An arginine, the second of an adjacent pair near the end of the final helix, stood out in this site on a permease from Pandoraea. Around it lay a lysine, an exposed tyrosine and tryptophan, and a short tail of small residues. The binder was an antibody Fv, with its heavy and light chains each numbered sequentially from the first residue. All structures were computed, and every verdict on binding was drawn from those models rather than from measurement.

Target sequence: MPLSPPDFIGILGAAFVVLAYFLNQTDRLSSGDWRFPAINLSGSALITVSLVYNPNPASLLIEIFWGAISLYGLQKTLRRASA

Starting design: VH: QVQLPESGPRLVKPSETLSLTCSVSGESITSSYSTFTWIRQHPGKGLEWIGNINTFEIPHYSPSLKTRLTISIDTSKNQFYLRLNSATAADTAVYYCARVGPYKDDDGNLYYVMDVWGQGTTVTVSS VL: DIVMTQSPLSLPVTPGEPASISCRSSQSLEDLDGESDLDWYLQKPGQSPQLLIYLASNRFSGVPDRFSGSGSGTYFTLKISRVEAEDVGVYYCMQTFHLPRTFGQGTKVEIK

This is the structural model for those sequences.
């Protein structure tokens, strides 16, 4: 029953992903804004840290795809915005 | 309505440093993520991208100018700068500053576009 | 560096007639989503460049409907359906796919 530090890290990561999705769906954060994939990637990274201590095959699979999609989205949005 | 006036000396002697300032008016440069760009145009020629700097003060330089070029930003003055060391006659051009910033279309999609250009300033490198 | 090649370099036109400018890149500018990192600019005589088209086909705010962009991959076209006198100037394509950003040579459109 007690939550460990990795559990809190994973919950924080999940909160980031949910927040990014909520802001996107309410038109407050566009998917073309670099911050949308950045928040998702940060959330995915935090969930992955939690999964190191408490591995789960389904969650690991989701994080591989979500992390890859978020990294691609970040690179895509910044490519035009940056040099 | 953002404007990007360029300023600096119009005449530079060979081997001296070409220094230009781009002032950002109508908007704080920290209000959103943007990239501020220097582009030059030699007499009778086309446009050449020479470098930029983003809101986080990370610069990028054209490989042909990289060894002589410094681009910096002062967020408190709302300005960004170009310094090109060891100027030669080949650096004679019109210098433009431009902004790559966020743009929302009618459907709410966000893109980054080079939407604002300065008026340009002519710099001549001559004895 | 990605080399951008425009054709033609000079385009005399009669007002009211269509005009077409092509731009070719030395490598594909297309991402996984099918968007191409290619913008079009117009520099009118004595003026700074102004954005016309972004991402190959999207018209920037305030740009008249007679301007359209198309193409993907390595070949892009800017079309003016009916050229007007205020459309004279030099048109440039620019890629934003890689550093350094590179422009085409420019296409000078003028009234004949």
């Amino acid at each position: 029953m007690p939550l460990s530090p990795p559990d809190f890290i994973g919950i924080l990561g999940a909160a980031f992903v949910v927040l990014a999705y909520f802001l996107n769906q309410t038109d407050r954060l566009s998917s073309g804004d670099w911050r949308f994939p950045a928040i998702n990637l940060s959330g995915s990274a935090l969930i992955t840290v939690s999964l190191v201590y408490n591995p789960n095959p389904a969650s690991l699979l989701i994080e591989i795809f979500w992390g890859a999609i978020s990294l691609y989205g970040l690179q895509k949005t910044l490519r035009r915005a940056s040099a | 309505q953002v404007q990007l006036p360029e300023s600096g000396p119009r005449l530079v002697k060979p081997s001296e440093t070409l220094s230009l300032t781009c002032s950002v008016s109508g908007e704080s440069i920290t209000s959103s993520y943007s990239t501020f760009t220097w582009i030059r145009q030699h007499p009778g020629k086309g446009l050449e991208w020479i470098g930029n700097i983003n809101t986080f003060e990370i610069p990028h330089y054209s490989p042909s100018l990289k060894t002589r070029l410094t681009i910096s930003i002062d967020t408190s003055k709302n300005q960004f700068y170009l310094r090109l060391n060891s100027a030669t006659a080949a650096d004679t051009a019109v210098y433009y500053c431009a902004r790559v910033g966020p743009y929302k279309d009618d459907d709410g999609n966000l893109y980054y576009v080079m939407d604002v250009w300065g008026q340009g300033t002519t710099v001549t490198v001559s004895s | 560096d990605i080399v951008m090649t425009q054709s033609p370099l000079s385009l005399p036109v009669t007002p009211g007639e269509p005009a077409s400018i092509s731009c070719r890149s030395s490598q594909s500018l297309e991402d996984l989503d099918g968007e191409s990192d290619l913008d079009w600019y117009l520099q009118k005589p004595g003026q700074s460049p102004q954005l016309l088209i972004y991402l190959a086909s999207n018209r920037f705010s305030g740009v008249p409907d007679r301007f359209s962009g198309s193409g993907s991959g390595t070949y892009f076209t800017l079309k003016i359906s009916r050229v007007e006198a205020e459309d004279v100037g030099v048109y440039y394509c620019m890629q934003t796919f890689h550093l350094p950003r590179t422009f085409g040579q420019g296409t000078k459109v003028e009234i004949k």

In the starting model, acidic residues of light CDR-L1 paired with target K76, R79 and R80. Heavy Y33 and F56 lay against target W34, while heavy CDR-H3 ran from the loop at target S30 to R80 and A81. Heavy T35 and light R101 hydrogen-bonded to the backbone near the target's C terminus.

Trial 1 made the replacement light D37Y in CDR-L1, and predicted binding was reduced. The aspartate had formed a salt bridge with target R79, whereas the tyrosine variant could not be placed reliably on the target. A bulky neutral ring was probably a poor substitute for a compact carboxylate beside this basic helix. The starting design was kept.

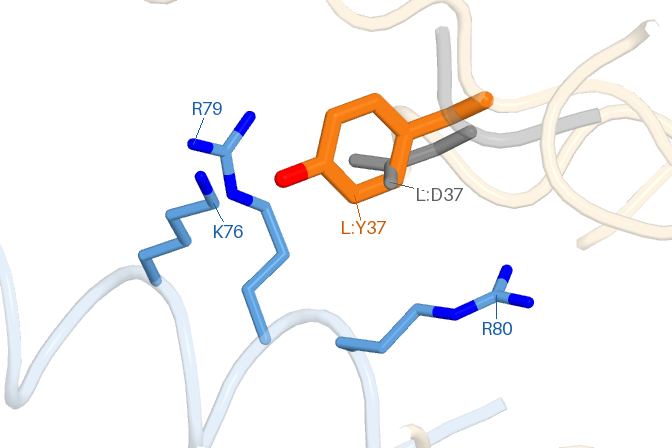
Light D37Y is shown near target K76, R79 and R80, with the old side chain in gray, the new one in orange and the target's residues in blue. Throughout, dashed lines are the polar contacts of just the one model drawn; only those that persist from model to model count as bonds in the text.

In trial 2, light H98Y in CDR-L3 was predicted to be advantageous. Neither histidine nor tyrosine held a consistent contact with the target, so the contacts did not explain the gain. An indirect effect on the loop was possible, since its neighbor light F97 lay against target R79. This variant became the best design so far.

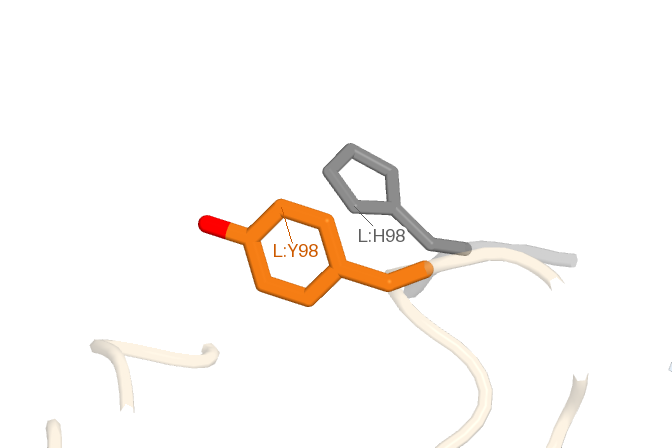
Light H98Y is shown with no target residue close enough to be drawn.

Trial 3 introduced heavy N52Y in CDR-H2, which was predicted to be severely damaging. The asparagine had hydrogen-bonded to the backbone of target S82, and with tyrosine there was no dependable model of the complex. The ring may have been too large for the space where the small amide met the target's tail. The replacement was dropped.

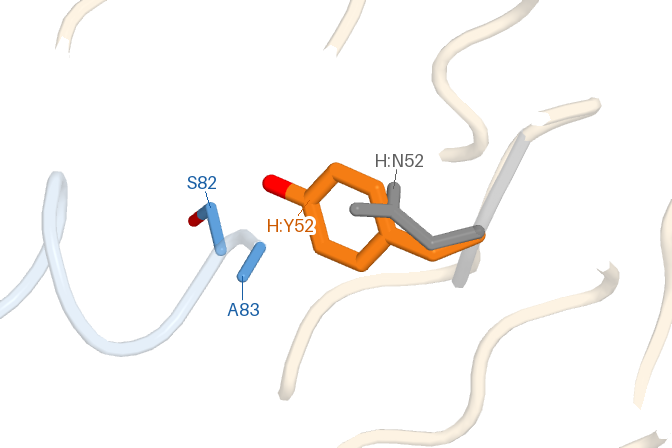
Heavy N52Y is laid onto the earlier design's pose, beside target S82 and A83.

Heavy L110F/Y112S, both in CDR-H3, made up trial 4 and was predicted to bind far worse than the best design so far. Heavy L110 had bonded through its backbone to target S30 and rested against G32 and D33. Heavy Y112 had hydrogen bonds to target W34 and R80 and lay along R80 and A81. The variant's placement was uncertain. Serine plausibly left a gap where the ring had been, but phenylalanine could also have crowded the target loop, and the pair was discarded without separating the two effects.

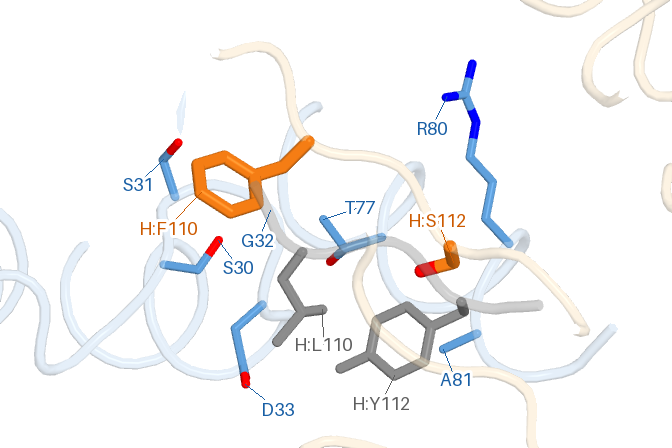
Heavy L110F/Y112S is shown with target S30 to D33, T77, R80 and A81.

Trial 5 combined heavy H60N in CDR-H2 with heavy G108R in CDR-H3, and predicted binding was improved. The histidine had only grazed target S82, and the asparagine made no persistent contact. The glycine had brushed target S30, while the arginine lightly reached both S30 and D27. Heavy L110 also lost its contact with target G32. A positive charge near D27 might have helped, but the contact was faint and neither replacement was tested alone. Both were carried forward.

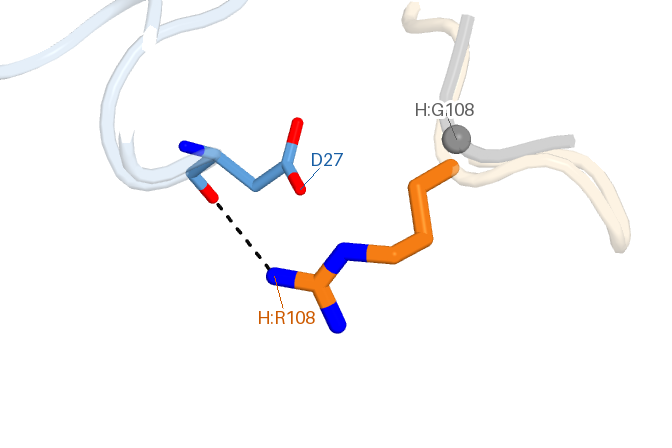
Heavy G108R is shown near target D27.

For trial 6, heavy E57G in CDR-H2 was paired with light L99F in CDR-L3, and the variant was predicted to bind better. Heavy position 57 had no regular contact before or after. Light F99 just reached target S82, where the leucine had made no lasting contact. Elsewhere, heavy N52 gained a hydrogen bond to S82 and light E35 lost a salt bridge with target R80. The larger ring or a more flexible CDR-H2 may have settled the target's tail, though the credit could not be assigned. This became the best design so far.

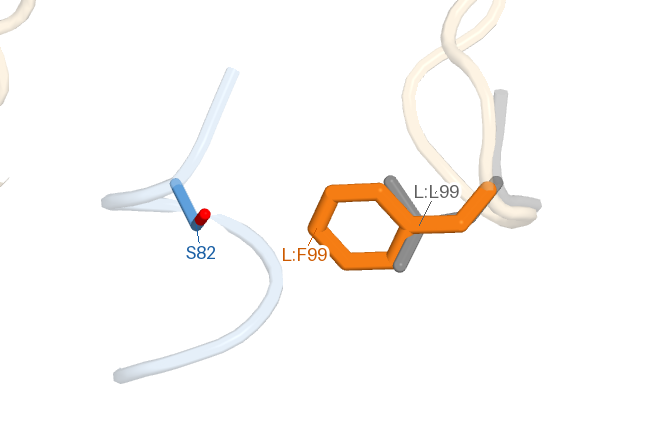
Light L99F is shown near target S82.

Trial 7 tested heavy V100A in CDR-H3 with light R101Y in CDR-L3, and predicted binding was sharply reduced. The valine had lain against target A81 and A83. The arginine had hydrogen-bonded to the backbone of target R79 and S82 and touched A83. No trustworthy arrangement emerged for the variant. Less nonpolar surface against the alanines, or a rigid ring in place of a flexible hydrogen-bond donor, could each have been responsible. Neither replacement was kept.

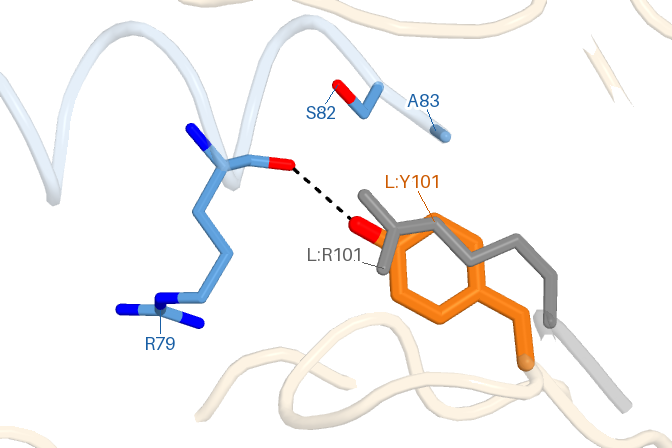
Light R101Y is shown with target R79, S82 and A83.

Heavy T30S in CDR-H1 and light F99P in CDR-L3, tried together in trial 8, were predicted to be strongly damaging. Heavy position 30 made no stable contact in either form, and proline gave up the phenylalanine's slight touch on target S82. Heavy N52 lost a hydrogen bond to S82, heavy M114 left target A83, and light D31 lost its salt bridge with target R80. New bonds from heavy R108 to target D27 and from light L32 to target Y72 did not compensate. Proline may have distorted CDR-L3, although its effect was not isolated, and the pair was set aside.

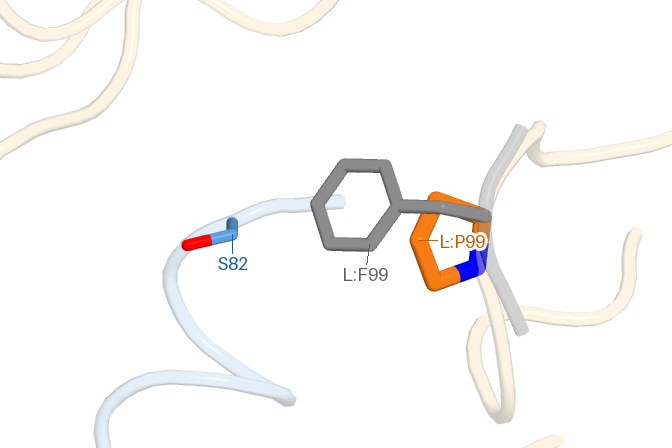
Light F99P is shown near target S82.

In trial 9, heavy T35S in CDR-H1 with light D31L in CDR-L1 was predicted to bind much worse. Serine kept the threonine's hydrogen bond to the backbone of target A81 but lost its contact with S82. Light D31 had hydrogen-bonded to target Y72 and formed salt bridges with R79 and R80, whereas leucine merely rested against K76. Light D33 also lost its salt bridge with R80, although heavy Y112 gained contacts there. The weakened charge network seemed the likelier cause, but the serine could have contributed. Both were rejected.

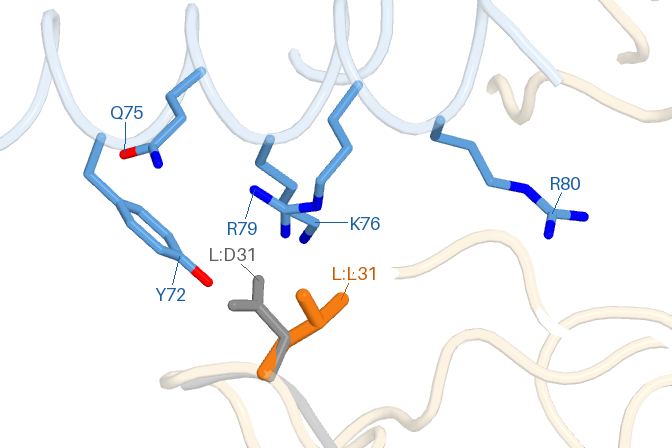
Light D31L is shown with target Y72, Q75, K76, R79 and R80.

Trial 10 joined heavy F36W in CDR-H1 to light R101Q in CDR-L3, a combination predicted to be tolerated, with essentially no change in binding. Neither aromatic residue at heavy 36 engaged the target. Glutamine kept the arginine's hydrogen bond to the backbone of target S82 and its contact with A83, and exchanged the backbone bond at R79 for one at A83. Heavy T37, W49 and N52 lost hydrogen bonds to the tail, while heavy R108 paired with target D27 and heavy Y112 met R80. Hydrogen bonding at light 101 thus appeared to matter more than positive charge. The best design so far was retained.

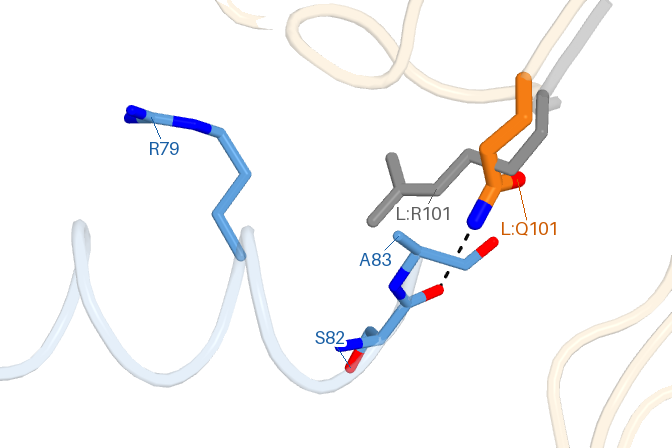
Light R101Q is shown with target R79, S82 and A83.

Predicted binding was reduced by light D33E, the CDR-L1 replacement of trial 11. The aspartate had formed salt bridges with target K76 and R80 and a backbone hydrogen bond to Y72. Glutamate kept the K76 bridge and lay against K76 and Y72, but lost the other bonds. Light D31 also gave up Y72 and gained a bridge to K76. Since the charge was the same, the extra methylene probably shifted a closely fitted network. The aspartate stayed.

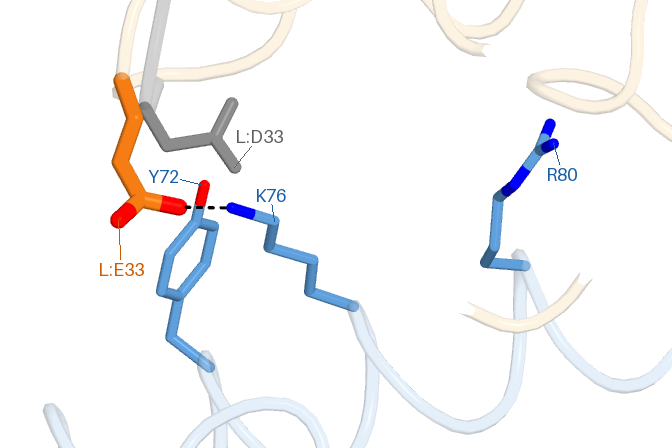
Light D33E is shown with target Y72, K76 and R80.

Trial 12 brought together heavy Y112I in CDR-H3 and light D31I in CDR-L1, and was predicted to be highly damaging. The tyrosine had hydrogen-bonded to the backbone of target W34 and covered A81, while the aspartate had engaged target Y72, R79 and R80. Isoleucine side chains could supply none of those polar bonds, and the modelled complex was too uncertain to read. The result agreed with trials 4 and 9 without showing which loss mattered more. The variant was abandoned.

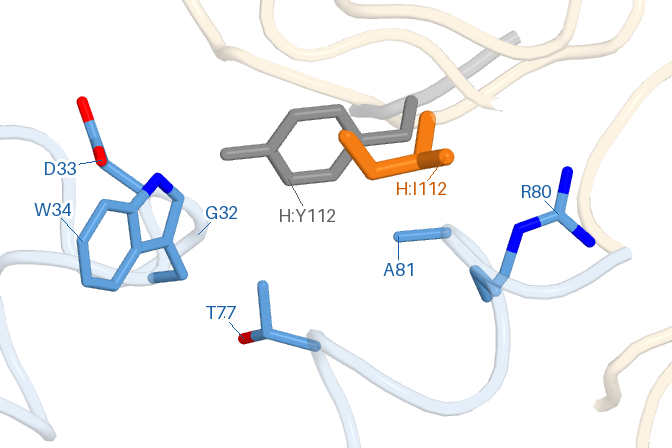
Heavy Y112I is shown with target G32 to W34, T77, R80 and A81.

With heavy N52W in CDR-H2 and light L32F in CDR-L1, trial 13 gave greatly reduced predicted binding. Tryptophan pressed against target S82 and A83 but lost the asparagine's hydrogen bonds to S82. Phenylalanine lay against target Y72, as leucine had. Heavy Y112 also lost its bond to target W34, despite added contacts from CDR-H3 to D27, G32 and R80. Together with trial 3, this suggested that large rings suited heavy 52 poorly, though the phenylalanine could not be cleared. Neither was carried forward.

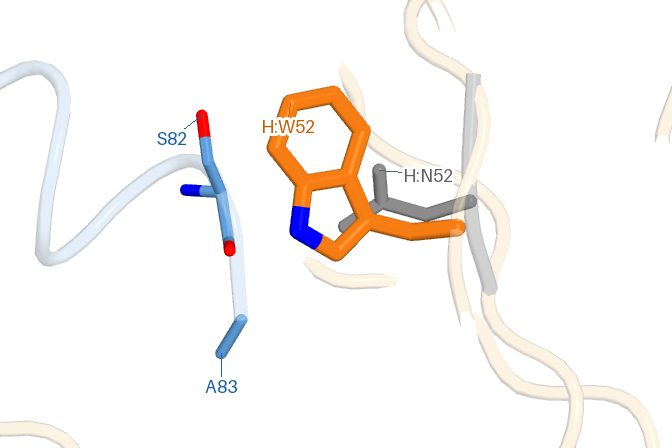
Heavy N52W is shown with target S82 and A83.

Trial 14, heavy Y33F in CDR-H1 with heavy Y112W in CDR-H3, was predicted to bind far worse. Phenylalanine stayed against target W34 but lost the tyrosine's contacts with L78 and A81. Tryptophan touched target W34, R80 and A81, and its hydrogen bond went to the backbone of G32 instead of W34. Light D31 lost its salt bridge with target R80. Aromatic character alone was apparently insufficient at one or both positions, and the tyrosines were kept.

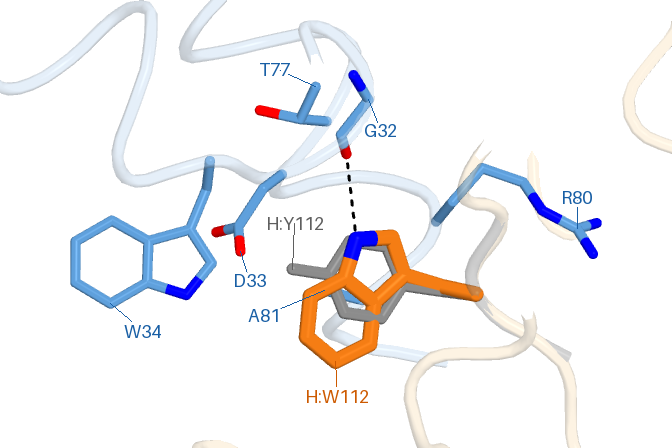
Heavy Y112W is shown with target G32 to W34, T77, R80 and A81.

In trial 15, heavy T35V in CDR-H1 plus heavy L110G in CDR-H3 was predicted to be very damaging. The threonine had hydrogen-bonded to the backbone of target A81 and touched S82. The leucine had lain against target D33, with a backbone bond to S30. The variant could not be positioned with any certainty. Valine lacked the hydroxyl, and glycine removed a side chain and may have loosened the loop, so either could have been at fault. The pair was not adopted.

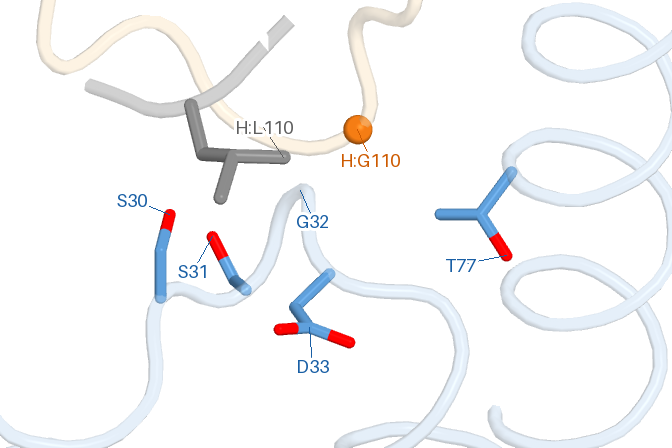
Heavy L110G is laid onto the earlier design's pose, beside target S30 to D33 and T77.

The best design overall came from trial 6 and carried heavy E57G/H60N/G108R and light H98Y/L99F. It was predicted to bind far better than the start, with a confidently modelled interface in which heavy N60 now hydrogen-bonded to target S82.

Final design: VH: QVQLPESGPRLVKPSETLSLTCSVSGESITSSYSTFTWIRQHPGKGLEWIGNINTFGIPNYSPSLKTRLTISIDTSKNQFYLRLNSATAADTAVYYCARVGPYKDDDRNLYYVMDVWGQGTTVTVSS VL: DIVMTQSPLSLPVTPGEPASISCRSSQSLEDLDGESDLDWYLQKPGQSPQLLIYLASNRFSGVPDRFSGSGSGTYFTLKISRVEAEDVGVYYCMQTFYFPRTFGQGTKVEIK

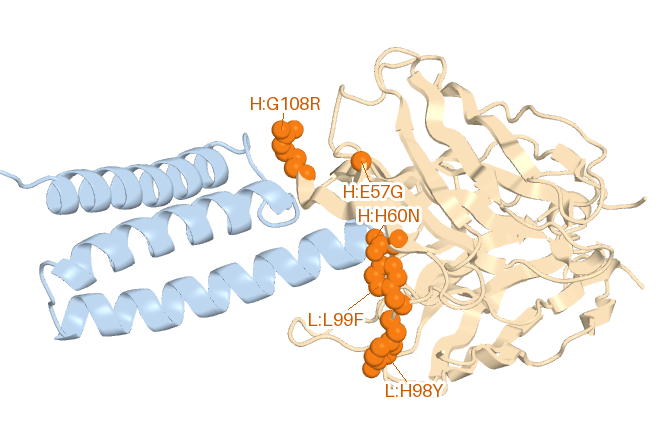
The whole final complex is shown with the target in pale blue, the binder in pale orange and the side chains that differ from the start as orange spheres.

The predictions favored short acidic side chains facing target K76, R79 and R80, supplied by aspartates at light 31, 33 and 37. Around the target's A81 to A83 tail, they favored hydrogen-bonding residues: threonine at heavy 35, asparagine at heavy 52, and arginine or glutamine at light 101, with heavy V100 providing nonpolar contact. Tyrosines at heavy 33 and 112 suited the surface around target W34 and A81, and leucine at heavy 110 suited the neighboring loop. Much of this rested on paired replacements, with only light 33, light 37 and heavy 52 among these positions tested singly.

The predicted gains came from positions with little or no initial contact. The changes to avoid, according to the models, were neutralizing or lengthening the light CDR-L1 aspartates, putting large rings at heavy 52 and, less certainly, exchanging the heavy tyrosines, placing tyrosine at light 101 or introducing proline at light 99.